Biochemist: The target is the DUF3090 domain-containing protein from Glutamicibacter nicotianae: MTATVNEFNWPDRVVIGTIGAPGSRTFYLQARAGSELSSIALEKQQAAVVAEMIDEMLDQLSTVKGNPFNVPEHTPVELVDNDPLEEVNESFRVGSMNLGWDATVAQVVLEAFSLNDEDDENFDPDGPGAVMRVRMPVGTARAFAMRTHEIVAAGRPMCANCGYPIDPDGHTCRDENGQ

The starting minibinder is: MKEIIIEKDIELPEGTTLEDVRKEVREATKEYVKALNEYREEQEEALENGEEPPEPLIGYLIIRIYFANN

Structure prediction before any mutation:
Amino acid sequence: MTATVNEFNWPDRVVIGTIGAPGSRTFYLQARAGSELSSIALEKQQAAVVAEMIDEMLDQLSTVKGNPFNVPEHTPVELVDNDPLEEVNESFRVGSMNLGWDATVAQVVLEAFSLNDEDDENFDPDGPGAVMRVRMPVGTARAFAMRTHEIVAAGRPMCANCGYPIDPDGHTCRDENGQ
Amino acid sequence: MKEIIIEKDIELPEGTTLEDVRKEVREATKEYVKALNEYREEQEEALENGEEPPEPLIGYLIIRIYFANN
């Protein structure tokens, strides 16, 4: 069986973002190339892992003598995508990923593979898997990783007693009656 | 063509930290970087000695990530 591959070799946009309220956010990896837009669902940990992997891969690649790939030491902040997600139509949920490096064009290659879960209401045990492949030049990959770290860090758990978010610096629990 | 192909499988069992992930990626990428630096040094030495240069390099690094607790 041949998997359906959605390729973004020259994406206009690659971002991880969220939909939903704090404490119940759903993460999506979204890529756009012209009129093609694809969104795939993933877990917070999967997003955190891929951002860490990209940073470490690029850090090591920058140590090649003379930095021939021009890996930026600092994220080019003008490339960081702070815009909200575009309309999300979930293509699939991520089950596994490949992170690759293509030295011939100096690009990071991210491939995400579908999760086949019998509890999924759209599950087809005989259907082909789905793949999203996204290519990112080194500056874009740095920016993608930086934004992903920010999005992951923005999630705050909700306090079970008062229903307000728990701040990173600490939490003073409030009674619903104005405290 | 001379190829440098480094493939690494990373399984993420419950309890794996982000530092564990960075270490695995670091080790795999360092192996690729070492091979690339050796190739580039061989290329420079051939030029300095008036020798035939080594074959062109085609290189890939692929790190596969398996989330054990889907």

All structures and binding outcomes here are computed, not measured.

If we swap the binder's arginine 26 to lysine, does it lose grip?

Structural biologist: No, its predicted grip holds. Lysine still lies against the target's Glu56 and Gln60 but loses the salt bridge to Glu56, which seems dispensable. The baseline, our best design so far, stays.

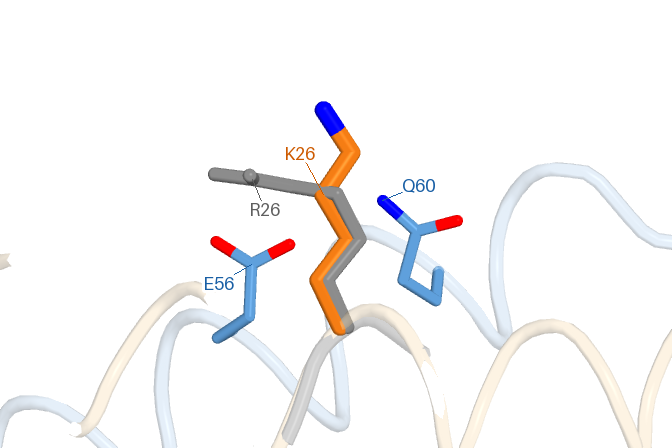
Arginine 26 to lysine, with the old side chain gray, the new one orange, and the target's Glu56 and Gln60 blue. The close-ups each come from a single predicted structure, whose polar contacts are dashed; only those that persist from model to model count as bonds in the text.

Biochemist: Would leucine 61 to valine outcompete the baseline?

Structural biologist: Probably not; they look evenly matched in the model. This smaller hydrophobic strand residue keeps both contacts, with the target's Met57 and Trp101, and the backbone hydrogen bond to Trp101. Leucine stays.

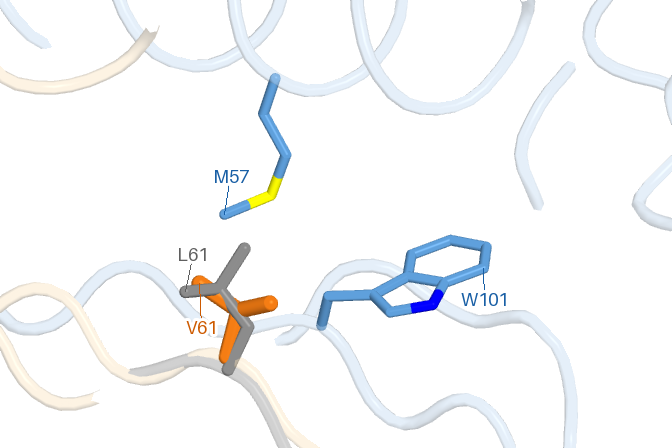
Leucine 61 to valine, beside target Met57 and Trp101.

Biochemist: Is a mutant with arginine 26 to histidine, asparagine 37 to tyrosine and arginine 64 to tyrosine a stronger binder?

Structural biologist: No, it is predicted to be weaker. His26 trades the salt bridge for hydrogen bonds to target Glu56 and Gln60, and Tyr64 keeps the contact with target Asn98. Binder positions 37 and 40 both lose hydrogen bonds to the target's Lys65 backbone, a possible cause, though no swap is isolated.

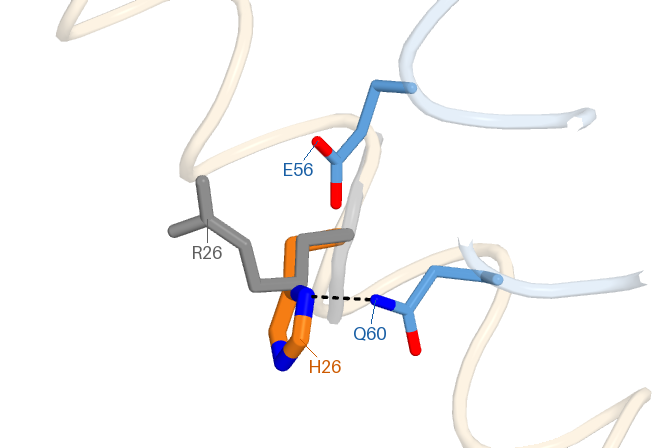
Arginine 26 to histidine, beside target Glu56 and Gln60.

Biochemist: Threonine 29 to serine binds about as well as the baseline. True or false?

Structural biologist: True, as modelled. Lacking threonine's methyl, this helix residue loses the target's Met57 and Leu61 and keeps only Gln60, apparently at little cost. Threonine stays.

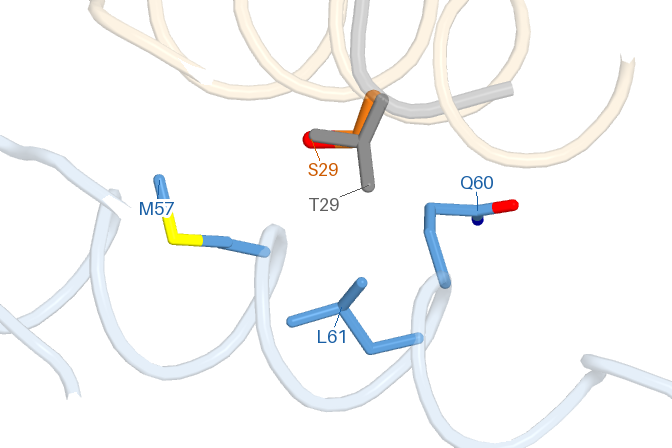
Threonine 29 to serine, near target Met57, Gln60 and Leu61.

Biochemist: Does leucine 12 to valine loosen the grip?

Structural biologist: No, the predicted grip tightens. Leucine, on the first strand, rests on target Val49, whereas valine only grazes Val49 and Gln45. The binder's Arg40 gains contact with target Val64, but the contacts don't clearly explain the improvement. This becomes the baseline.

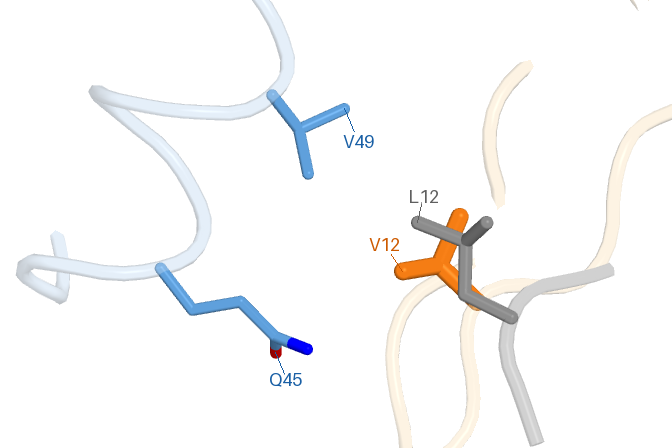
Leucine 12 to valine, near target Gln45 and Val49.

Biochemist: Would leucine 61 to glutamine outcompete that baseline?

Structural biologist: No, it is expected to lose. The backbone bond to target Trp101 survives, but packing against Met57 goes. A polar amide probably suits this greasy spot poorly.

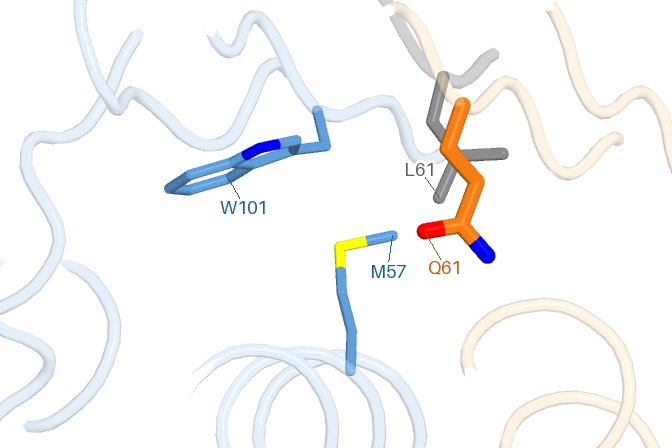
Leucine 61 to glutamine, near target Met57 and Trp101.

Biochemist: Do glutamate 14 to leucine, valine 21 to isoleucine and phenylalanine 67 to methionine together strengthen binding?

Structural biologist: No, predicted binding weakens. Loop position 14 has no steady contact either way, and Ile21 keeps the target's Val49 and Met53. Met67 retains target Gln46 and Val49 but loses Ser96 and Met97. The ring may bridge the target's helix and strand better, though the swaps can't be separated.

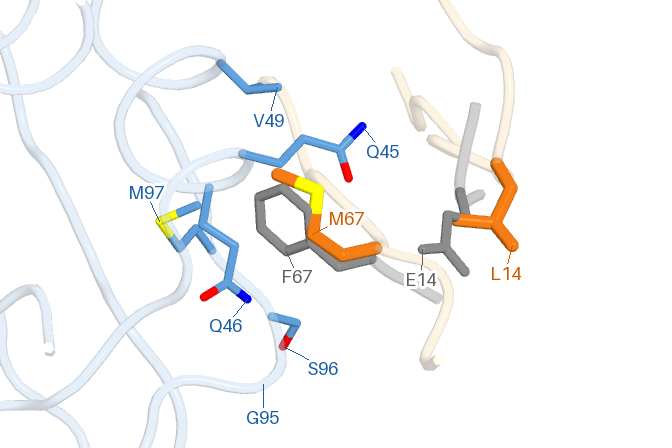
Phenylalanine 67 to methionine and glutamate 14 to leucine, with target Gln45, Gln46, Val49, Gly95, Ser96 and Met97.

Biochemist: Combining tyrosine 32 to glutamate, arginine 64 to glutamine and isoleucine 65 to leucine leaves binding about equal. True?

Structural biologist: False; the mutant is predicted to bind worse. Gln64 settles against target Asn98 and Leu65 adds Val49, but Glu32 scarcely reaches the target's Leu61 and Trp101, where tyrosine packed. Replacing a ring with a charge beside those hydrophobic residues is one plausible cause.

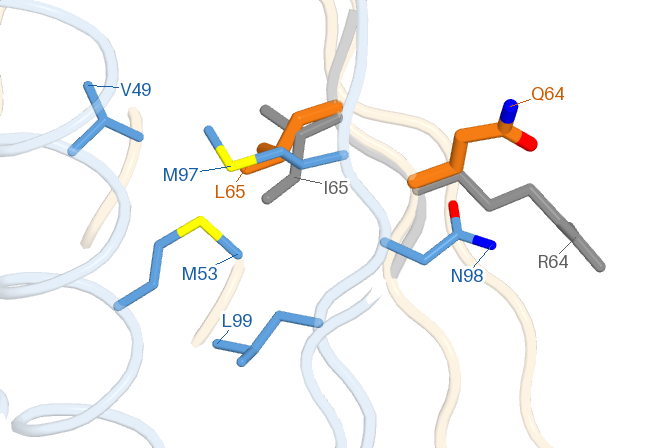
Isoleucine 65 to leucine and arginine 64 to glutamine, with target Val49, Met53, Met97, Asn98 and Leu99.

Biochemist: With arginine 26 to lysine, tyrosine 60 to leucine and isoleucine 63 to phenylalanine, does the grip slip?

Structural biologist: No, it tightens in the model. Lys26 again gives up the salt bridge, and Leu60, like tyrosine, only brushes target Trp101. Phe63 keeps the target's Met53 and Met57 and the backbone bond to Leu99. Aromatic rings pack well against methionine, but no single swap can take the credit. All three enter the baseline.

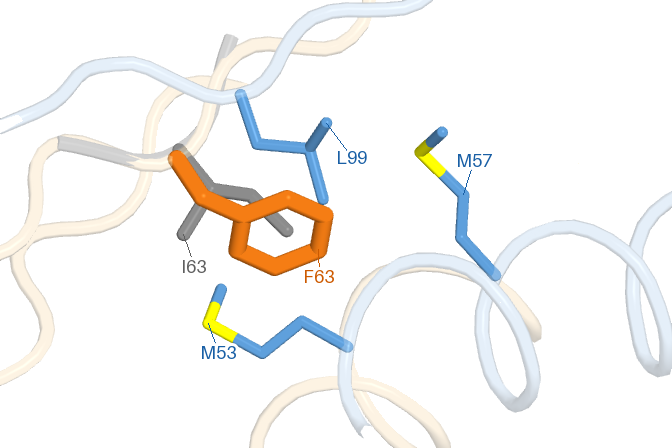
Isoleucine 63 to phenylalanine, beside target Met53, Met57 and Leu99.

Biochemist: Would tyrosine 66 to tryptophan win against this baseline?

Structural biologist: Probably not; the prediction is a tie. The larger ring leans on target Ser96, which tyrosine only skims, without evident benefit. Tyrosine stays.

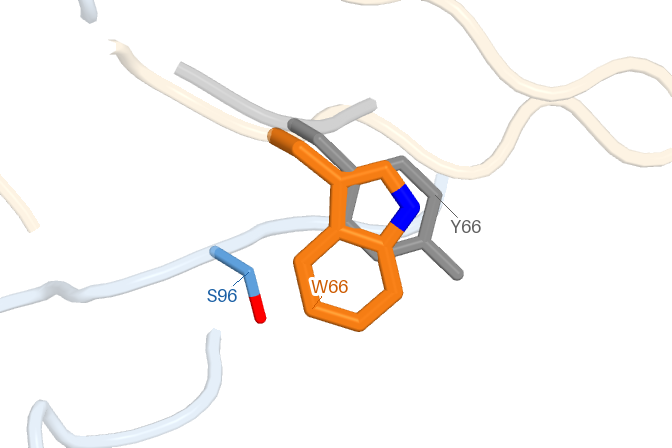
Tyrosine 66 to tryptophan, beside target Ser96.

Biochemist: Is binding stronger with asparagine 37 to histidine, leucine 61 to aspartate and phenylalanine 63 to leucine?

Structural biologist: No, it is predicted to be far weaker. His37 loses the bond to target Lys65. Positions 61 and 63 lose their hydrophobic packing and their backbone bonds to target Trp101 and Leu99. The strand pairing seems to come partly undone, perhaps because aspartate's charge is costly to bury, though all three swaps may contribute.

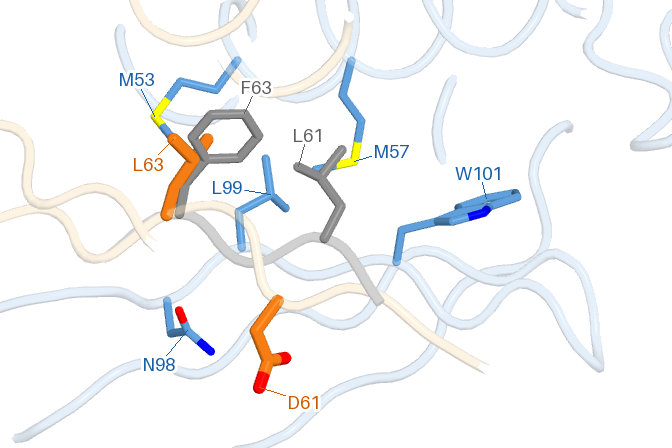
Phenylalanine 63 to leucine and leucine 61 to aspartate, with target Met53, Met57, Asn98, Leu99 and Trp101.

Biochemist: Leucine 61 to phenylalanine matches the baseline. True or false?

Structural biologist: False; its modelled binding is worse. It keeps the target's Met57 and Trp101 and the backbone bond, so lost contacts aren't the explanation. Since valine is tolerated and glutamine isn't, the site may want a modestly sized hydrophobic group.

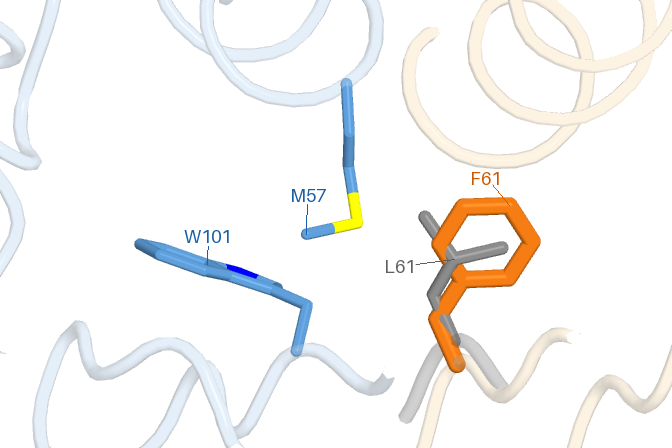
Leucine 61 to phenylalanine, beside target Met57 and Trp101.

Biochemist: Does valine 33 to serine cost any grip?

Structural biologist: No, the predicted grip is about the same. Packing against the target's Leu61 and Val64 gives way to a hydrogen bond with its Gln60 backbone, perhaps an even trade. Valine stays.

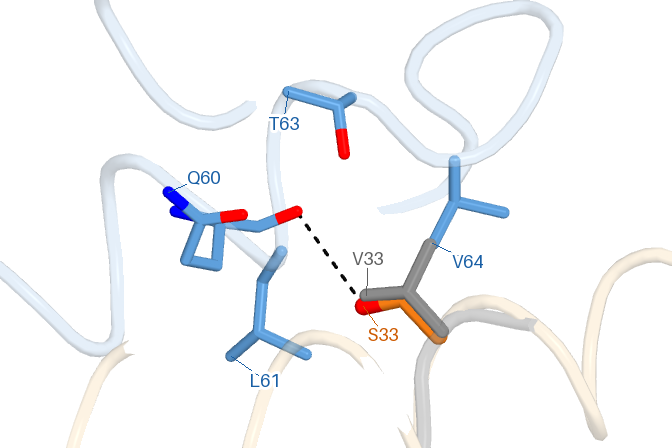
Valine 33 to serine, near target Gln60, Leu61, Thr63 and Val64.

Biochemist: Would glycine 59 to isoleucine outcompete the baseline?

Structural biologist: Yes, the model suggests so. Glycine grazes target Trp101 and Ala103, while isoleucine makes no steady contact. The effect may be indirect: a beta-branched residue could stiffen the strand, and the binder's Tyr32 gains a hydrogen bond to Trp101. This swap is kept.

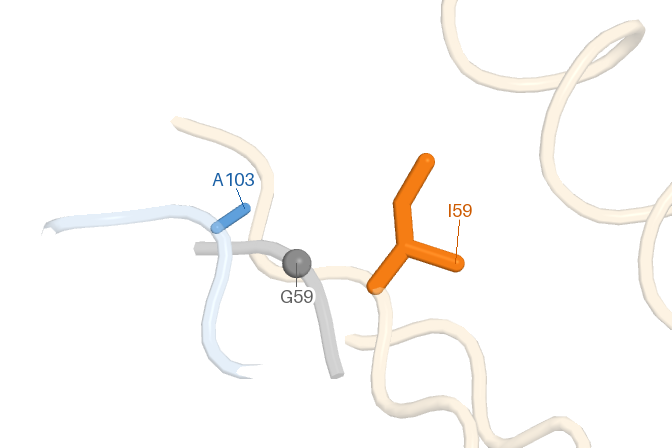
Glycine 59 to isoleucine, with target Ala103.

Biochemist: Is tyrosine 66 to threonine a stronger binder?

Structural biologist: No, it is computed to be equivalent. Both residues only skim target Ser96, so size seems unimportant here. Tyrosine stays.

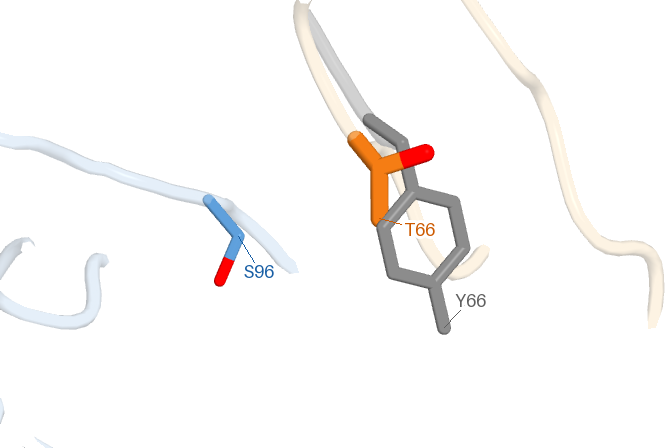
Tyrosine 66 to threonine, near target Ser96.

Biochemist: Which design comes out best overall?

Structural biologist: The one carrying Val12, Lys26, Ile59, Leu60 and Phe63. It is predicted to bind far better than the start, with a confidently modelled interface: MKEIIIEKDIEVPEGTTLEDVRKEVKEATKEYVKALNEYREEQEEALENGEEPPEPLIILLIFRIYFANN

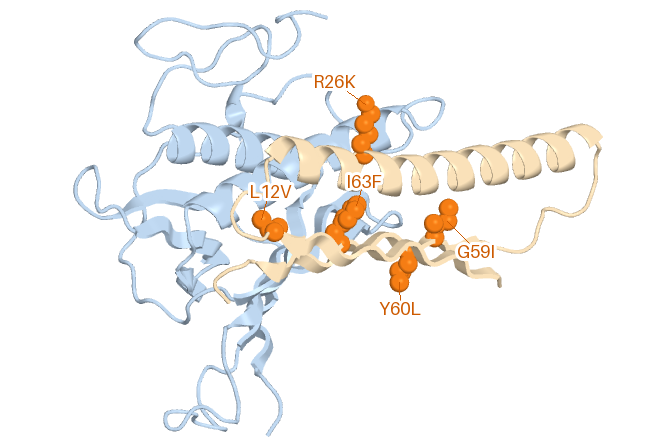
The final complex, with the target pale blue, the binder pale orange and the changed side chains as orange spheres.

Biochemist: So what does this target want from a binder?

Structural biologist: The predictions favor a strand whose positions 61, 63 and 65 pair with the target's Trp101, Leu99 and Met97 backbone while laying hydrophobic side chains over Met53 and Met57. That means leucine or valine at 61, with Phe63, Ile65 and Phe67 as the best-supported companions. Valine at 12 and isoleucine at 59 help, possibly indirectly.

On the binder's helix, the favored design has hydrophobic residues at 18, 21 and 25, Tyr32 against target Trp101, and Asn37 and Arg40 bonding to the target's Lys65 backbone. Positions 26, 29, 33 and 66 tolerate some change. The predictions argue against glutamine or phenylalanine at 61 and, less certainly because those swaps came in groups, against acids at 32 or 61, rings at 37 and methionine at 67.